User: What surface does this 64-residue minibinder cover on its target, a UspA domain-containing protein?

Target: MAEEPALEGKIVVGVDGSEQSRQALRWAVRQAELTHAVVEAVMAWEPPFSGWGSAVPVGEEAHLAEVARRVLTENVGKVVGSAPPVDIRLRVGEGTPAWVLLAAAKEQASLLVVGHRGLGGLEGALLGSVGQYCVQHASCPVVVVRSSAD

Starting binder: MSEELYKELLRILLRLYAKGKKVVLIIDDDGSFKLYATDPESKSSGDALFALADLEALKRLLEQ

Folding the sequences together gives this model.
């Protein structure tokens, strides 16, 4: 019998500071409560382009990573407050959103959860370009959480 | 959705993935959902994600 992923595994959720990503996080936390899973909330940040098209000097990369961690912490706090109902781990990673999320999910995630806007944001579309890339390359199923209020 | 419905949906999603499908679940805030599954390298499916919106039909299919 092939081994099935445990429902108690790790749920990776992408957080980009938007309300849609907080709704994805809220969904992930709710599911983790039901199955006793761990949530890993992940935020990507990109280093500035080193050419003249970037407004951010190279020396600002440490600041960008620190800002990403602070934003991630704040967004998690907005969703669960000071007493999270499940084990929530924070991860900040350098790279494109898809790359960072896939890397986190490869570390034994049972689910990868994203918000609809973080996937290219086309109204009515099933998947944006980031979402399609994640579905094609993820080591686990992908869940897209949509908000009808958009 | 109820806890039992969610756990059943999760089991279906994970079983489809274990069979080698690429699986995406779309969840709306009104509680509705759509499950899409396709073969990872199938060109005969084209650009298709199959919409499997009927959970009871999915349960019966997987339990046969």

Reply: It covers the target's last strand, the flanking loops and a neighbouring helix. The binder's first strand pairs with target V142 to R146, while its first helix lies across target W27, Q31, L34, L111 and P141. All structures and outcomes here are computed predictions, and none has been measured.

User: What do E3K and L13F do in that first helix?

Reply: Binder E3 touches target L34, and L13 rests against target P141. The modelled interface deteriorates. No reliable pose emerges, so contacts cannot explain why.

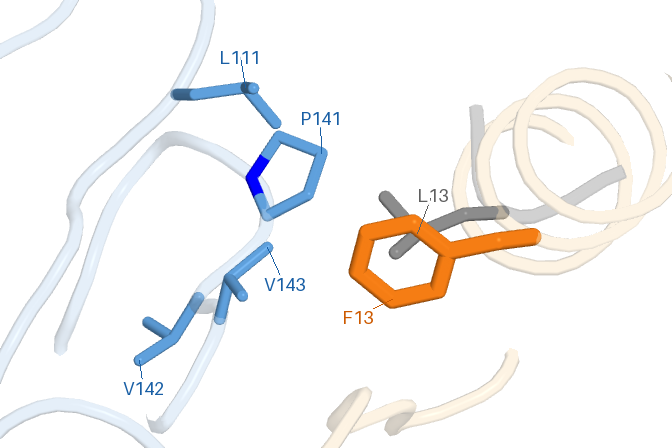
L13F near target L111 and P141 to V143, with the old side chain gray, the new one orange and target residues blue. Only one of the repeated predictions is pictured each time, with dashes for its possible hydrogen bonds; a bond that most other predictions lack is treated as absent in the text.

User: And R11Y with D28N?

Reply: Binder R11, in the helix, meets target L7, while D28, in the strand, forms a salt bridge with target R146. Predicted binding is reduced. Y11 only grazes target E4, and N28 hardly reaches R146. Losing the charge pair plausibly contributes, though neither mutation is isolated.

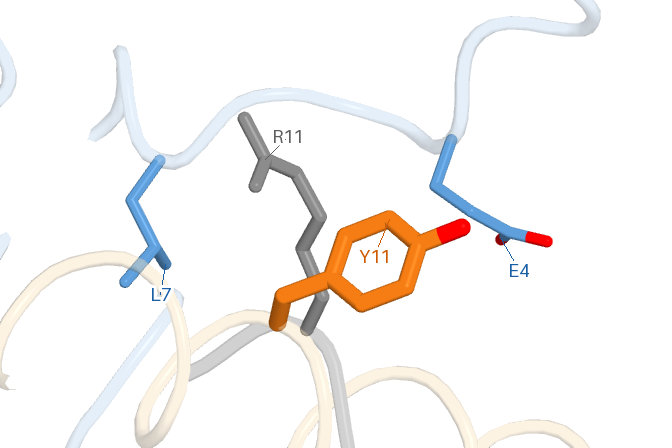
R11Y beside target E4 and L7.

User: How about I12T?

Reply: This binder helix residue has no lasting target contact. Predicted binding is essentially unchanged, probably because threonine makes none either.

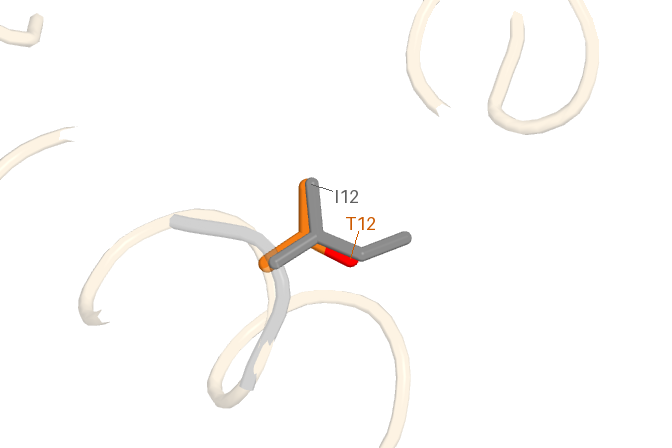
I12T, with no target residue near enough to draw.

User: What about the loop mutations D29K and L49Y?

Reply: Binder D29 touches target S147 and hydrogen-bonds with S148 and the R146 backbone; L49 has no steady partner. The modelled interface deteriorates. K29 touches S148 without those bonds and Y49 stays unengaged, making the lost bonds the likelier cause.

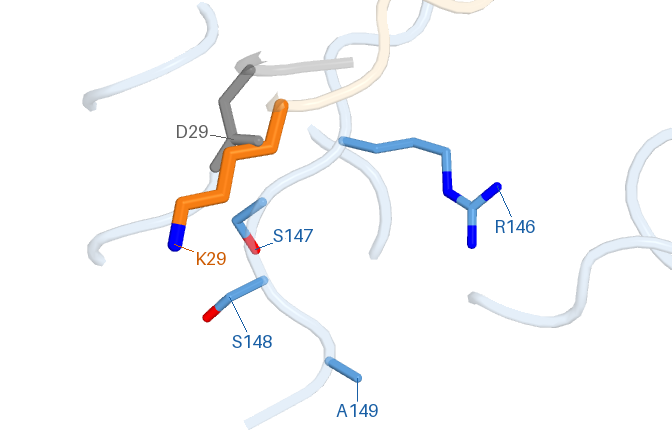
D29K beside target R146 to A149.

User: How do E3N, V24M and L25W fare?

Reply: Binder E3 meets target L34, while strand residues V24 and L25 meet target V135 and V143 respectively. Predicted binding stays about level. N3 and W25 keep those partners, and M24 adds target L126, L127 and V144. Losses along the binder helix may offset the gains.

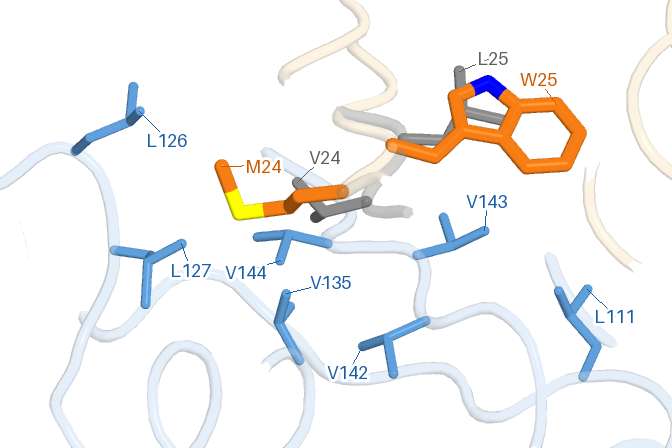
L25W and V24M among target L126, L127, V135 and V142 to V144.

User: What does L13F do alone?

Reply: It replaces the leucine against target P141, and predicted binding is reduced. Again no dependable pose appears. The ring may be too bulky for this spot.

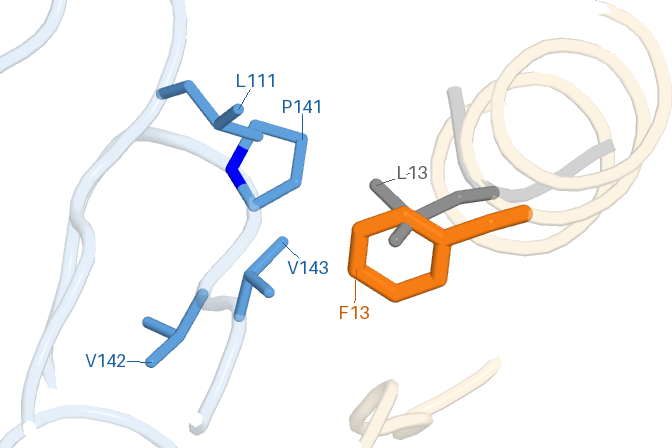
L13F near target L111 and P141 to V143.

User: And Y6F, R15K and L49Y?

Reply: On the binder helix, Y6 contacts target W27, Q31, L34 and T35, and R15 brushes target E4; loop residue L49 is unengaged. The modelled interface deteriorates. F6 loses T35, and neither K15 nor Y49 holds a contact. The missing hydroxyl may matter, but its effect is not isolated.

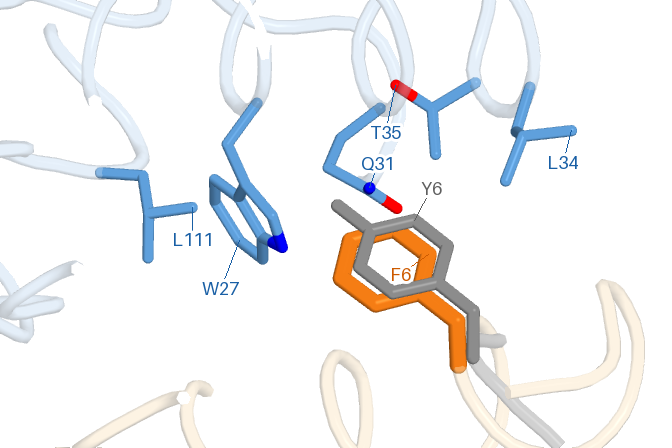
Y6F against target W27, Q31, L34 and T35.

User: What happens with L25M?

Reply: Binder L25 touches target V143 and pairs its backbone with V142 and V144. Predicted binding is reduced. Methionine keeps all of these, so the contacts leave the result unexplained.

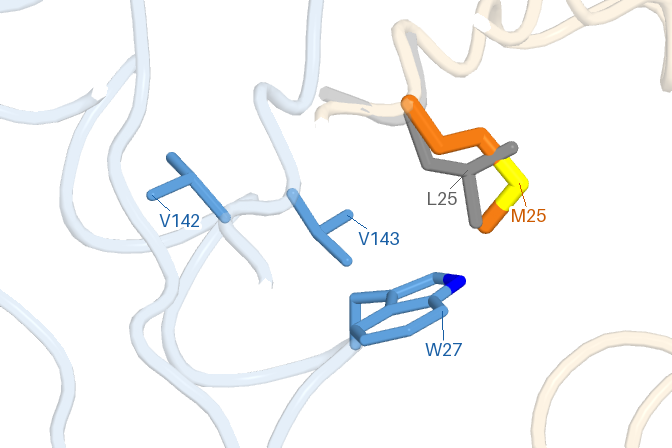
L25M near target W27, V142 and V143.

User: And Y17F?

Reply: Binder helix residue Y17 lies along target S139 to P141 and hydrogen-bonds to the S139 backbone. The modelled interface holds about steady, so the starting design is still the current lead. F17 keeps the packing without the bond, suggesting that the hydroxyl adds little.

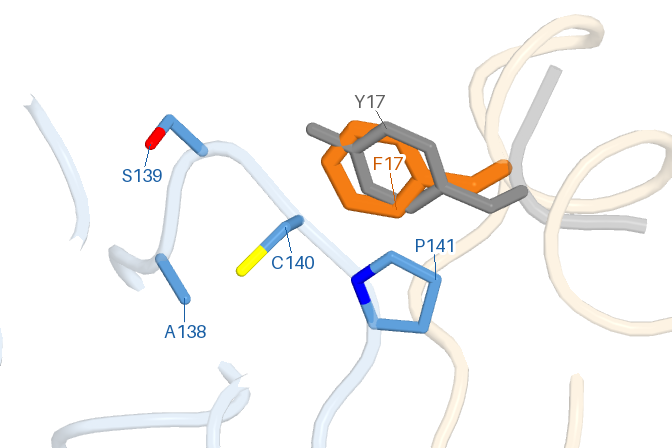
Y17F beside target A138 to P141.

User: What about Y17N?

Reply: It replaces the same ring on that target loop. The modelled interface improves, and this design becomes the current lead. N17 keeps the S139 backbone bond and touches C140 and P141. A compact amide may fit the loop more comfortably than either ring.

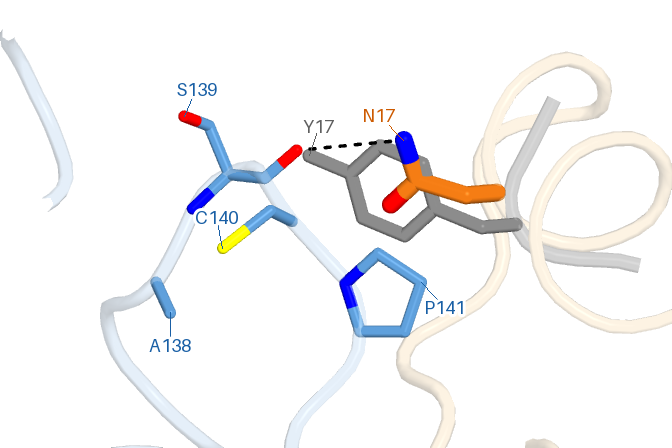
Y17N beside target A138 to P141.

User: What do L13I and V24T do to that design?

Reply: Binder L13 meets target P141, and V24 meets target V135. Predicted binding is about the same, and neither mutation is kept. I13 retains P141, while T24 only skims V135, V142 and V144. Staying near the original sizes may explain the tolerance.

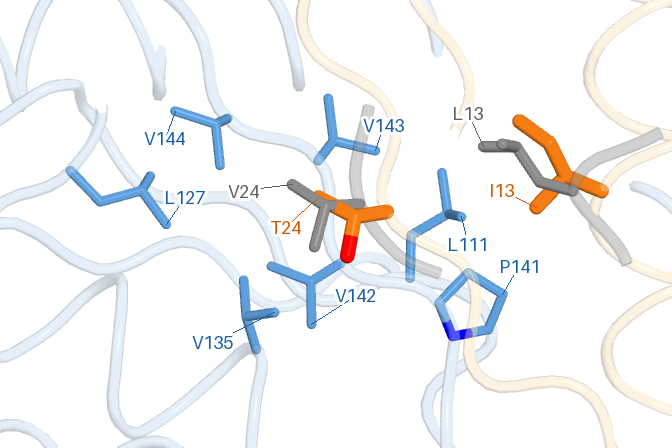
V24T and L13I near target V135 and P141 to V144.

User: How about Y6R, L10V and L14I?

Reply: Binder Y6 lies on the target helix, L10 contacts target L7 and L111, and L14 now just brushes target A6, L7 and S110. Predicted binding is improved, and all three mutations join the current lead.

R6 hydrogen-bonds to target Q31 and the W27 backbone, V10 touches Q31 and L111, and I14 grazes S110 and P141. Binder E3 gains a salt bridge with target R30, although binder V23 loses its backbone bond to V142. Arginine offers both a long packing surface and hydrogen-bond donors, which may suit this helix, but no single mutation can take the credit.

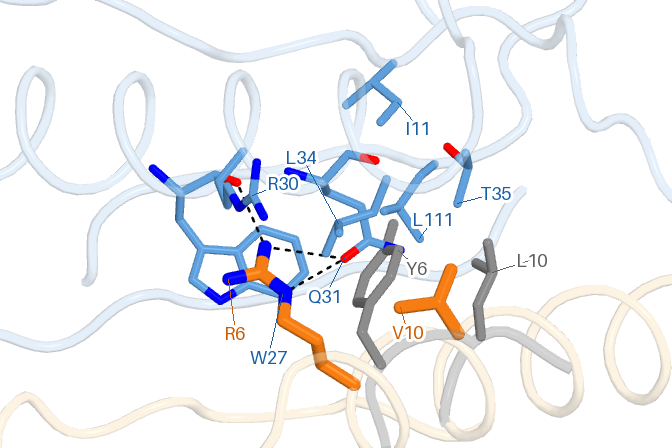
Y6R and L10V among target W27, R30, Q31, L34 and L111.

User: And V10A, N17E and L25H?

Reply: Binder V10 touches target Q31 and L111, N17 bonds to target S139, and L25 sits against target V143. The modelled interface deteriorates sharply. The pose shifts: A10 makes only glancing contacts, E17 disengages, and H25 bonds to the backbones of target V135 and V142. Binder I26 takes over the pairing with V142 and V144, suggesting that the combination slides the strand out of register.

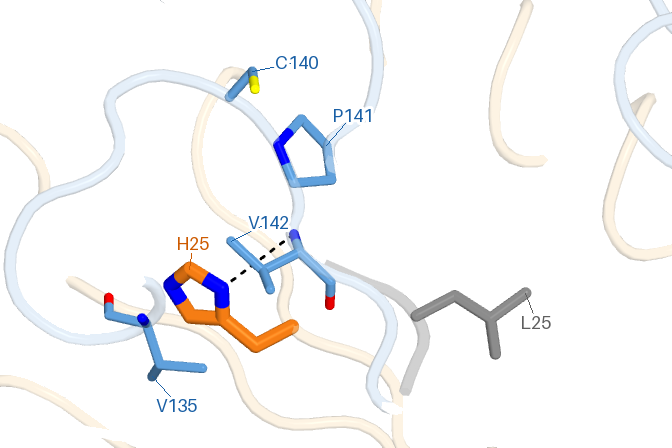
L25H near target V135 and C140 to V142, with the old binder laid onto the new pose.

User: What about V10I, V24T and D29E?

Reply: Binder V10 meets target Q31 and L111, V24 meets V135, and D29 bonds to both the backbone and side chain of target S148. Predicted binding is reduced. I10 trades Q31 for W27, T24 keeps V135, and E29 loses the S148 backbone bond. Glutamate may be too long there, though the other mutations could contribute.

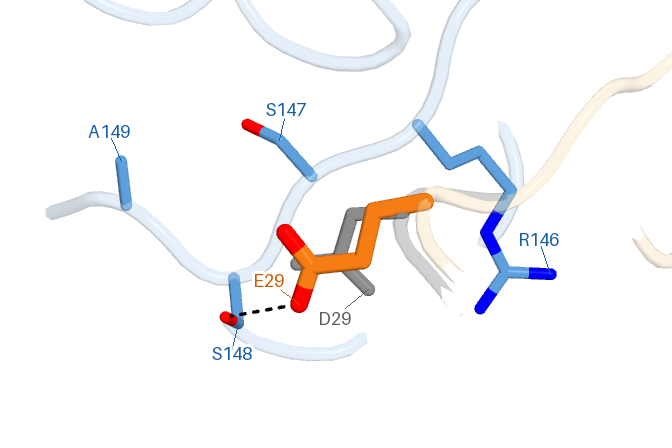
D29E beside target R146 to A149.

User: How do K7V and R11E fare?

Reply: In the current lead's helix, K7 touches target L34 and R11 has no stable partner. The modelled interface improves, and both mutations carry forward. V7 contacts target L34 and T35, and E11 reaches target L7. Valine may suit that largely nonpolar patch, but either mutation could be responsible.

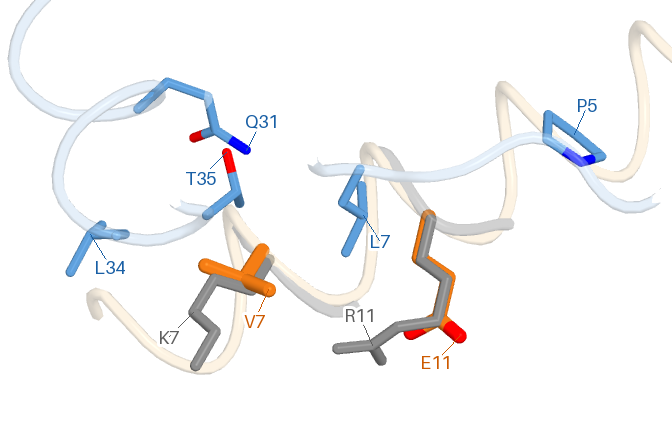
K7V and R11E near target L7, L34 and T35.

User: And K22R?

Reply: Binder loop residue K22 hydrogen-bonds to the backbone of target Q136. Predicted binding is greatly reduced. R22 keeps that bond. Elsewhere, binder I14 loses target P141 and binder I27 loses V145, but other contacts form, so the size of the drop is unexplained.

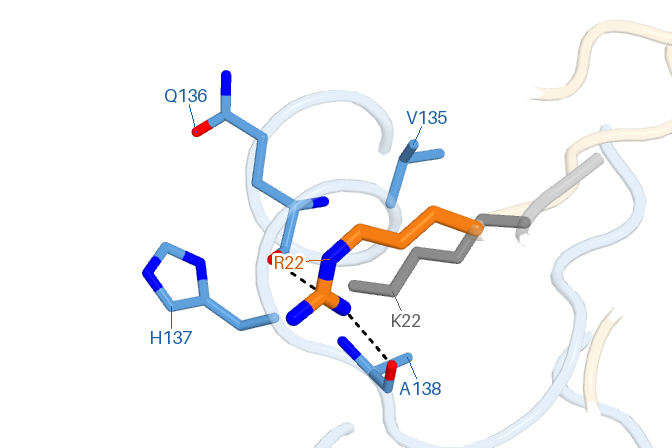
K22R beside target V135 to A138.

User: Which design is best overall, and what does this target want?

Reply: The best carries Y6R, K7V, L10V, R11E, L14I and Y17N: MSEELRVELVEILIRLNAKGKKVVLIIDDDGSFKLYATDPESKSSGDALFALADLEALKRLLEQ

Its interface is confidently modelled, with predicted binding far better than at the start.

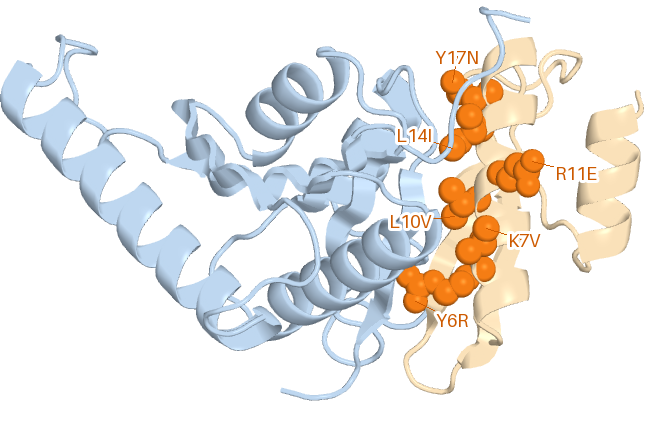
The final complex, with the target pale blue, the binder pale orange and mutated side chains as orange spheres.

The predictions favor a binder strand whose L25 and I27 pair with target V142 to R146. Around it, they favor lysine at 22 for target Q136, an acid at 28 for R146, and a short aspartate at 29 for S148.

On the binder helix, they favor an aliphatic residue at 13 against target P141 and a small amide at 17 for S139. Arginine at 6 and valines at 7 and 10 appear to suit the target helix and L111, with E3 near R30 and E11 near L7, though that evidence comes from grouped mutations.

They argue against phenylalanine at 13, arginine at 22 and methionine at 25, each unfavorable alone, and less directly against disturbing the strand's register or the aspartates at 28 and 29.